# Reading a Helical Groove: Binder Changes on the Exonuclease VII Small Subunit

A tyrosine sits in the middle of this site, broad, oily and tipped with a polar hydroxyl, and two binder helices close in around it. The target is the small subunit of exodeoxyribonuclease 7 from Mesoaciditogaceae. The binder is an 81-residue miniprotein.

Every structure here is a computer model, and every change in binding is a prediction, not a measurement.

Target sequence: MEEKKIDEMSFEEAYTALEETLNSMEKQDIPLEESMQLFKKGVALYRRCKVLIDSASLSVKEVLGDLEKEMEENDDLGR
Starting binder: SDEEILKIIIRFFRALARKIHKVAKELRRIKKRAKKGRSSGREVRRYRKYVSKKLEAMKEALDAVFDAELKAAAKAFEKLK

That tyrosine is the target's Y46. In the starting model it meets L16, I20, L62 and F66 of the binder. Oily residues such as the target's F39, V43 and L64 extend the surface, with charged E12, E26, K50 and E68 around it.

Each trial modifies the running best. Changes that improve predicted binding are carried forward together; otherwise the running best stays as it is.

## 1. Trial 1: positions 17 and 34

Q: Give me a call on A to V at position 17 with A to I at position 34, both in helix 1: keep, cut, or indifferent? A17 touches the target's L18; A34 has no steady contact.

A: Keep; predicted binding improves by a large margin, and both changes join the running best. V17 now reaches the target's Y15, L18, E19 and L22, and I34 meets L64. Larger oily side chains probably cover more of the oily surface, though the pair is not separated.

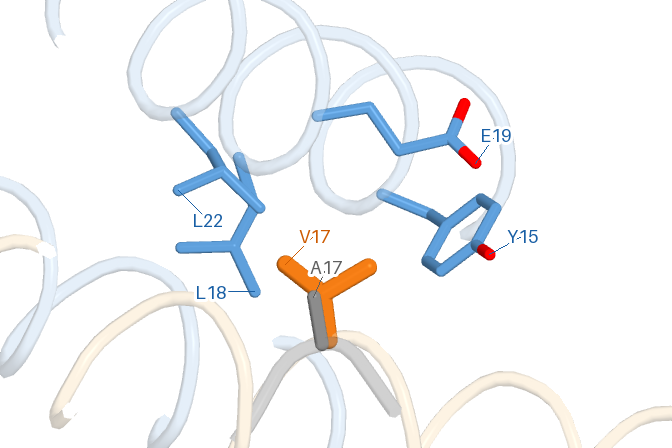
Close-up of A to V at position 17 with the target's Y15, L18, E19 and L22; the old side chain is gray, the new one orange and the target's residues blue. The close-ups each come from a single predicted structure, whose polar contacts are dashed; the text counts only contacts that most of the models share.

## 2. Trial 2: positions 27 and 62

Q: Would L to I at position 27 (helix 1) with L to I at position 62 (helix 2) be a step backward for this binder? L27 only grazes the target's I53, A56, S57 and V60. L62 packs against Y46, K50 and I53, and its backbone hydrogen-bonds to Y46.

A: Yes, predicted binding worsens, so the running best stands. I27 settles on A56, while I62 keeps only K50. The contacts lost at 62 are a plausible cause, but the changes came together.

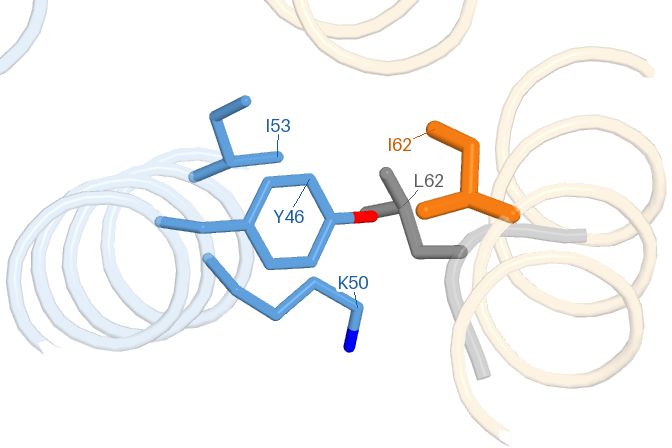
Close-up of L to I at position 62 with the target's Y46, K50 and I53.

## 3. Trial 3: positions 21 and 30

Q: Would H to K at position 21 with I to V at position 30, both in helix 1, make the binder better? H21 packs on the target's Y15 and hydrogen-bonds to it; I30 just brushes V60.

A: Probably not; it looks much worse, and the running best is unchanged. K21 still lies against Y15 but loses the hydrogen bond, which may be part of the cost. V30 brushes V60 much as before.

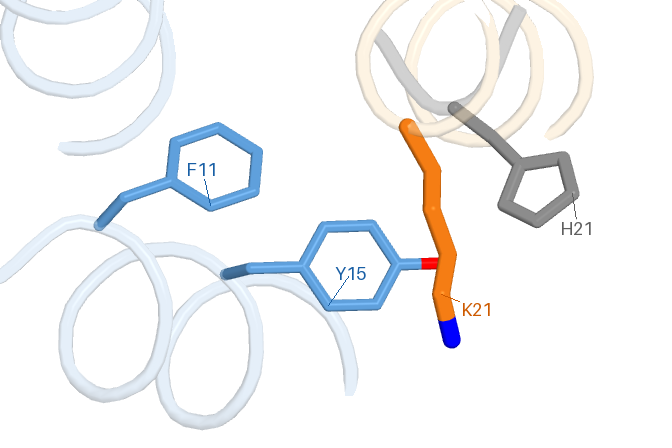
Close-up of H to K at position 21 with the target's F11 and Y15.

## 4. Trial 4: positions 27, 45 and 70

Q: In predicted binding, does L to N at position 27, with R to E at position 45 and L to A at position 70, help or hurt? L27 grazes the target's I53, A56, S57 and V60. In helix 2, R45 forms salt bridges with E68 and E72, and L70 packs on F39.

A: Hurts, by a large predicted margin; the set is dropped. The model gives no trustworthy placement, so new contacts can't be read. E45 would bring negative charge towards two negative target residues, a likely problem, but the three changes share the result.

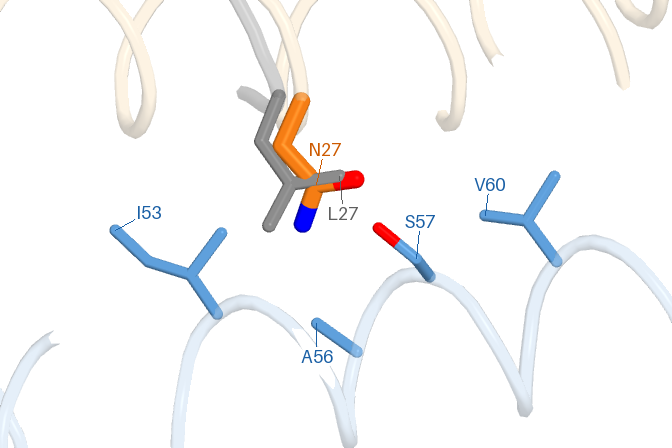
Close-up of L to N at position 27 with the target's I53, A56, S57 and V60.

## 5. Trial 5: positions 45, 48 and 66

Q: Give me a call on R to H at position 45, R to A at position 48 and F to M at position 66, all in helix 2: keep, cut, or indifferent? R45 pairs with the target's E68 and E72, R48 packs on L64 and G65 and pairs with E68, and F66 covers V43, Y46 and R47.

A: Cut; predicted binding worsens greatly. H45 shifts to L67 and M71, A48 holds only L64, and M66 holds only Y46. Losing the salt bridges to E68 and E72 probably matters, though F66 also gives up contacts.

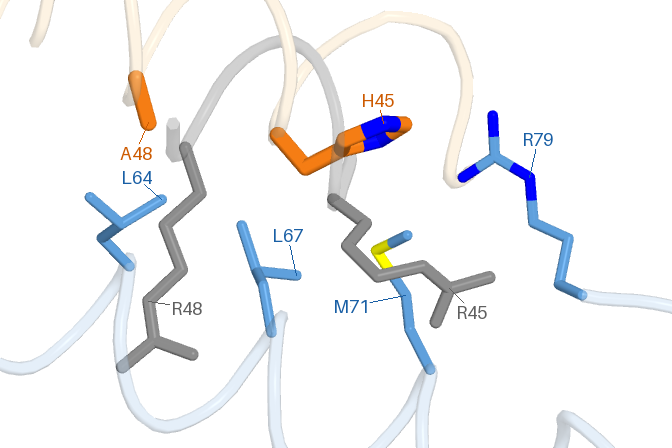
Close-up of R to H at position 45 and R to A at position 48, with the old binder laid onto the new pose and the target's L64, L67, M71 and R79.

## 6. Trial 6: positions 27, 38 and 69

Q: Would L to I at position 27, with R to K at position 38 in the loop and E to L at position 69 in helix 2, be a step backward for this binder? L27 grazes the target's I53, A56, S57 and V60, R38 brushes M71, and E69 has no steady contact.

A: No, a large step forward in the predictions; all three changes join the running best. I27 now packs on I53, A56 and S57, L69 gains F39, and K38 touches nothing steadily. Added oily contact is a reasonable explanation. No single change earns the credit, especially as I27 also appeared in Trial 2's weaker pair.

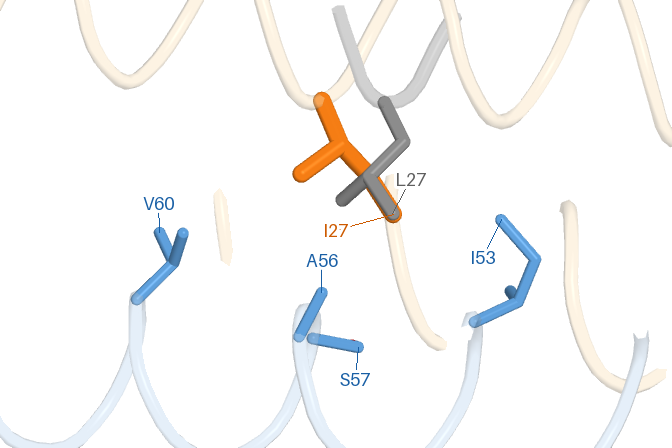
Close-up of L to I at position 27 with the target's I53, A56, S57 and V60.

## 7. Trial 7: positions 13 and 24

Q: Would F to V at position 13 with A to R at position 24, both in helix 1, make the binder better? F13 packs against six target residues: L18, L22, F39, G42, V43 and Y46. A24 sits on F11.

A: Probably not; it looks far worse, and the running best stays. The modelled placement is too uncertain to read contacts. V is much smaller than F, and R brings bulk and charge towards an oily neighbor; either could contribute.

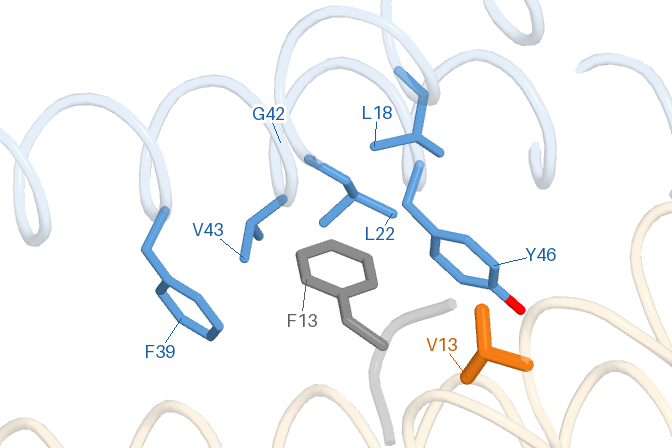
Close-up of F to V at position 13, with the variant laid onto the earlier design's pose and the target's L18, L22, F39, G42, V43 and Y46.

## 8. Trial 8: positions 14 and 16

Q: In predicted binding, does R to H at position 14 with L to R at position 16 help or hurt? Both sit in helix 1. R14 packs on the target's L22, hydrogen-bonds to N23 and forms a salt bridge with E26; L16 packs on Y46.

A: Hurts, and the predicted loss is large, so neither is kept. Again the model offers no reliable contacts. The likely trouble is a charge at 16 in place of an oily side chain, a weaker partner for E26 at 14, or both.

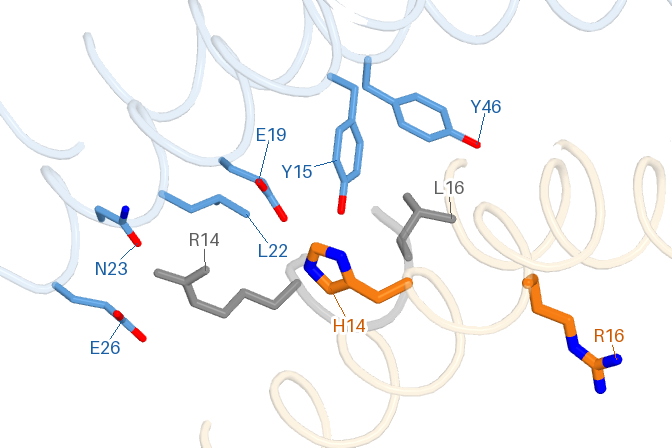
Close-up of R to H at position 14 and L to R at position 16, with the variant laid onto the earlier design's pose and the target's Y15, E19, L22, N23, E26 and Y46.

## 9. Trial 9: positions 9, 28 and 63

Q: Give me a call on I to V at position 9, R to G at position 28 and D to P at position 63: keep, cut, or indifferent? In helix 1, I9 packs on the target's F39 and R28 pairs with E12. In helix 2, D63 pairs with K50.

A: Cut; predicted binding worsens greatly. V9 still packs on F39, but G28 and P63 make no steady contact. The loss of two salt bridges is a likely contributor, with no way to rank the three changes.

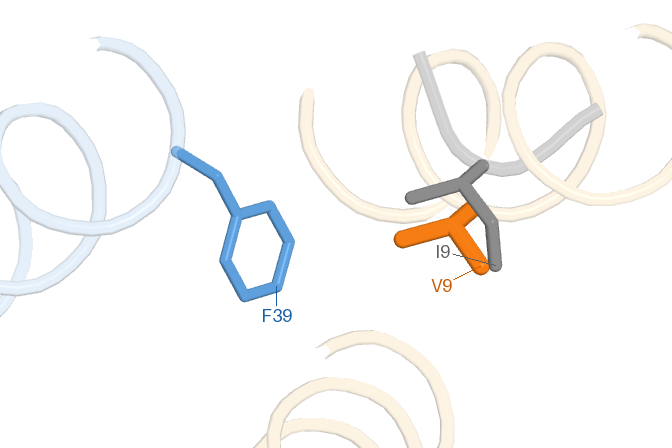
Close-up of I to V at position 9 with the target's F39.

## 10. Trial 10: positions 13, 55 and 80

Q: Would F to Y at position 13 (helix 1), with L to F at position 55 and L to Y at position 80 (both helix 2), be a step backward for this binder? F13 packs on the target's L18, L22, F39, G42, V43 and Y46; L55 on S57 and K61; L80 on L32.

A: Yes, predicted binding worsens, and the running best holds. Y13 gains M25 but loses F39, V43 and Y46. F55 adds V60, and Y80 swaps L32 for M36. The extra hydroxyl on Y13 may sit poorly in an oily pocket, but this is a joint result.

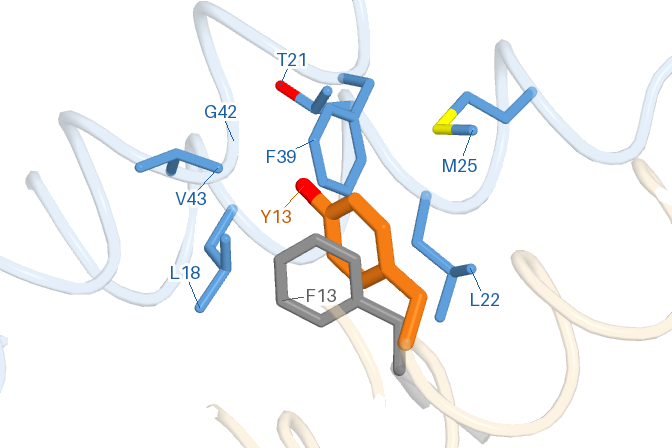
Close-up of F to Y at position 13 with the target's L18, T21, L22, M25, F39, G42 and V43.

## 11. Trial 11: positions 16 and 59

Q: Would L to V at position 16 (helix 1) with K to N at position 59 (helix 2) make the binder better? L16 packs on the target's Y46; K59 lies near K50, which carries the same charge.

A: Probably not; predicted binding looks unchanged, and the running best stays. V16 keeps Y46, and N59 hydrogen-bonds to K50. Elsewhere, L69 loses F39 and L70 loses V43, which may offset the relief of like charges.

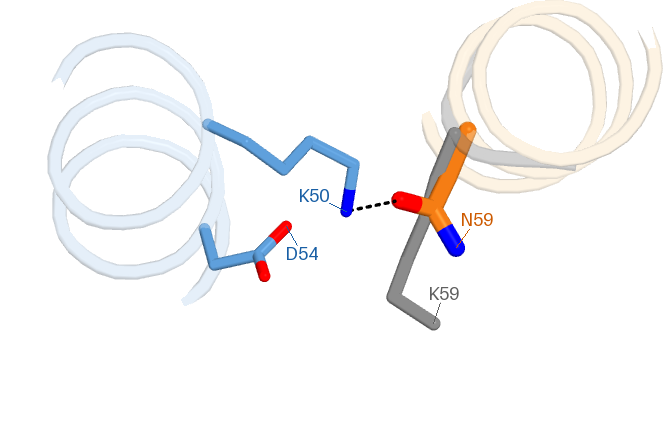
Close-up of K to N at position 59 with the target's K50 and D54.

## 12. Trial 12: positions 62 and 81

Q: In predicted binding, does L to V at position 62 (helix 2) with K to R at position 81 (the tail) help or hurt? L62 now packs only on the target's K50, and K81 brushes L32 and M36.

A: Neither; the prediction is about level, and the changes are not carried forward. V62 keeps K50, while R81 packs on M36 and forms a salt bridge with E33. The contacts don't explain why that new bridge brings no gain.

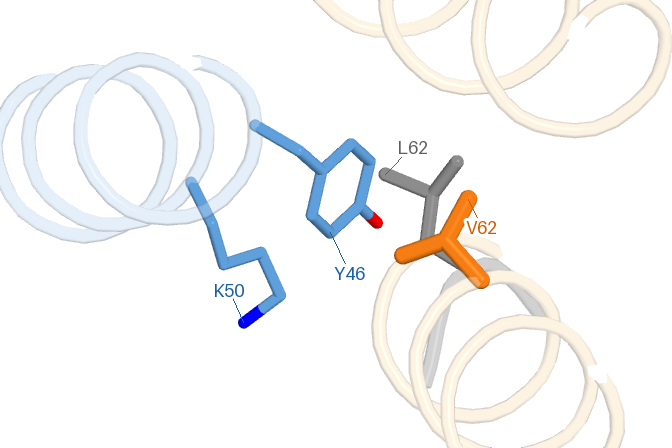
Close-up of L to V at position 62 with the target's Y46 and K50.

## 13. Trial 13: positions 10, 40 and 45

Q: Give me a call on I to N at position 10 (helix 1), S to M at position 40 (loop) and R to N at position 45 (helix 2): keep, cut, or indifferent? I10 packs on the target's M25 and E26, S40 skims M71, and R45 packs on E68 and pairs with E72.

A: Cut; predicted binding worsens greatly. No dependable placement emerges, so the contacts stay unknown. Polar N for oily I at 10 and the lost positive charge at 45 are both plausible causes.

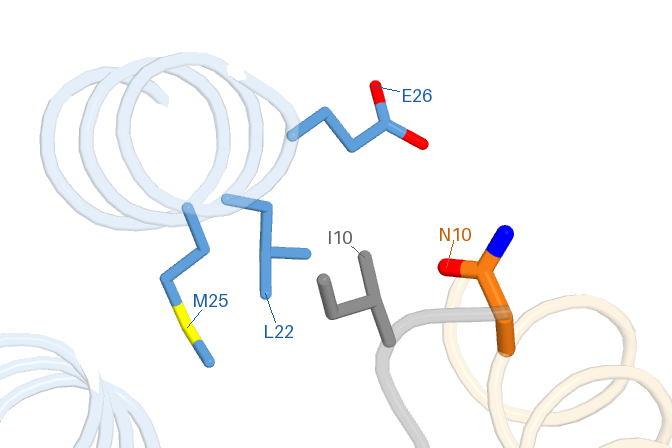
Close-up of I to N at position 10, with the variant laid onto the earlier design's pose and the target's L22, M25 and E26.

## 14. Trial 14: positions 62 and 70

Q: Would L to F at position 62 with L to K at position 70, both in helix 2, be a step backward for this binder? L62 packs on the target's K50; L70 packs on F39 and V43.

A: Yes, predicted binding worsens, and the running best remains. F62 still packs on K50, but K70 loses both oily partners and ends near R47, another positive charge. That mismatch is a likely contributor, though F62 shares the trial.

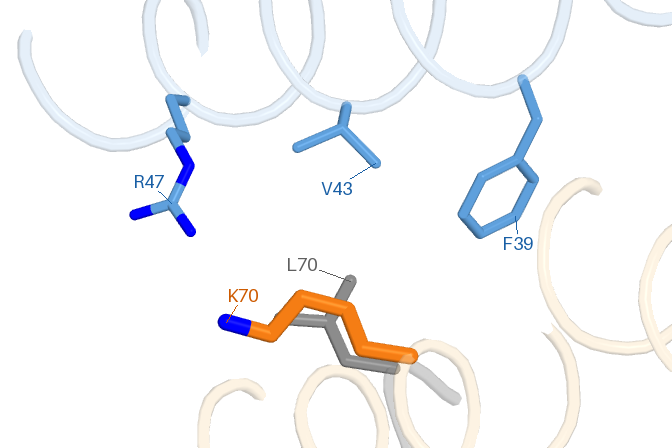
Close-up of L to K at position 70 with the target's F39, V43 and R47.

## 15. Trial 15: positions 10, 27 and 52

Q: Would I to V at position 10 and I to V at position 27, with S to F at position 52, make the binder better? In helix 1, I10 packs on the target's M25 and E26, and I27 on I53, A56 and S57. In helix 2, S52 skims K61.

A: Probably not; predicted binding looks unchanged, so nothing is carried forward. V10 keeps both partners, V27 keeps only A56, and F52 now packs on K61. The small loss at 27 and the gain at 52 may cancel.

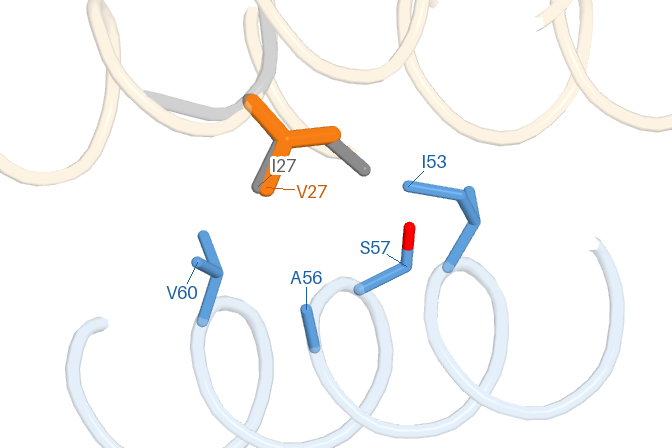
Close-up of I to V at position 27 with the target's I53, A56, S57 and V60.

## 16. Trial 16: positions 59 and 66

Q: In predicted binding, does K to L at position 59 with F to Y at position 66 help or hurt? Both are in helix 2. K59 sits near the target's like-charged K50, and F66 packs on V43, Y46 and R47.

A: Neither; the prediction is about level, and the running best stays. L59 only grazes K50, I53, D54 and S57. Y66 keeps V43 and Y46 and hydrogen-bonds to R47. Y retains the aromatic ring, which probably helps it stand in for F.

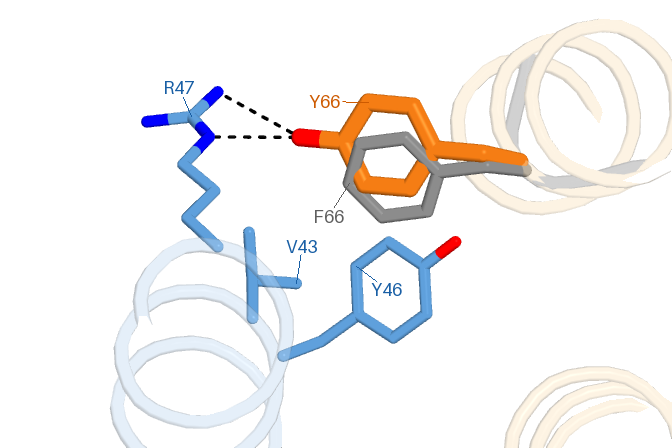
Close-up of F to Y at position 66 with the target's V43, Y46 and R47.

## 17. Trial 17: positions 16, 44 and 62

Q: Give me a call on L to M at position 16 (helix 1), V to F at position 44 and L to W at position 62 (both helix 2): keep, cut, or indifferent? L16 packs on the target's Y46, V44 on L67 and E68, and L62 on K50.

A: Cut; predicted binding worsens. M16 keeps Y46, F44 adds L64 and M71, and W62 gains I53 and a hydrogen bond to Y46. Yet I9 loses F39, F13 loses L18 and Y47 loses L64. The added bulk may disturb these neighbors.

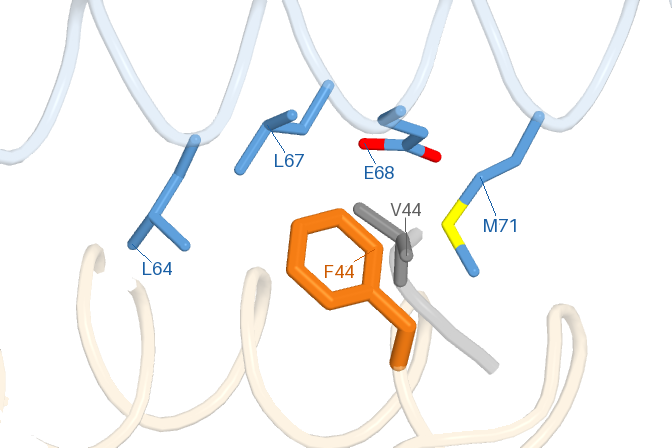
Close-up of V to F at position 44 with the target's L64, L67, E68 and M71.

## The overall best

The best predicted design is the running best set in Trial 6. It carries V17, I34, I27, K38 and L69, and is predicted to bind far better than the start.

Final binder: SDEEILKIIIRFFRALVRKIHKVAKEIRRIKKRIKKGKSSGREVRRYRKYVSKKLEAMKEALDAVFDALLKAAAKAFEKLK

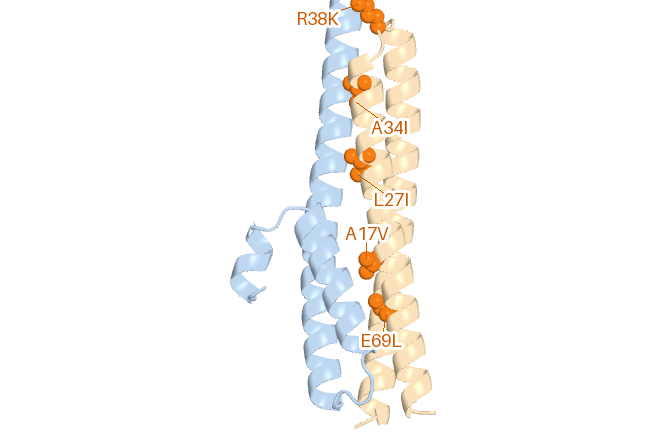
The whole final complex, with the target pale blue, the binder pale orange and the side chains that differ from the start as orange spheres.

## What this target wants from a binder

The predictions favor an oily core that fits closely. Position 13 is best left as F: V and Y both appear in weaker sets. Positions 10 and 16 seem to accept V, while the sets with N at 10 or R at 16 fare far worse. At 17 and 34, V and I arrive with a large gain. Position 27 suits I in the best design and tolerates V, but the set with N does badly.

In helix 2, keep an oily side chain at 70, facing the target's F39 and V43, and an aromatic one at 66, beside Y46. L69 belongs to the winning set. Position 62 tolerates V in one trial, but sets with I, F or W there are weaker, so extra size is no safe bet.

Around the core, match charges. R14, R28, R45 and R48 face the target's acidic E26, E12, E72 and E68, while D63 answers K50. Every set that removes one of these is predicted to be far worse, though none tests one alone. H21, which hydrogen-bonds to the target's Y15, also looks worth keeping.

Avoid charged or polar replacements in the oily core, lost salt bridges at its edge, and bulk added only to gain contacts. Easing the like charges at 59 is predicted to be harmless but brings no visible gain. Because most changes were tried in groups, treat these as leads to test one at a time.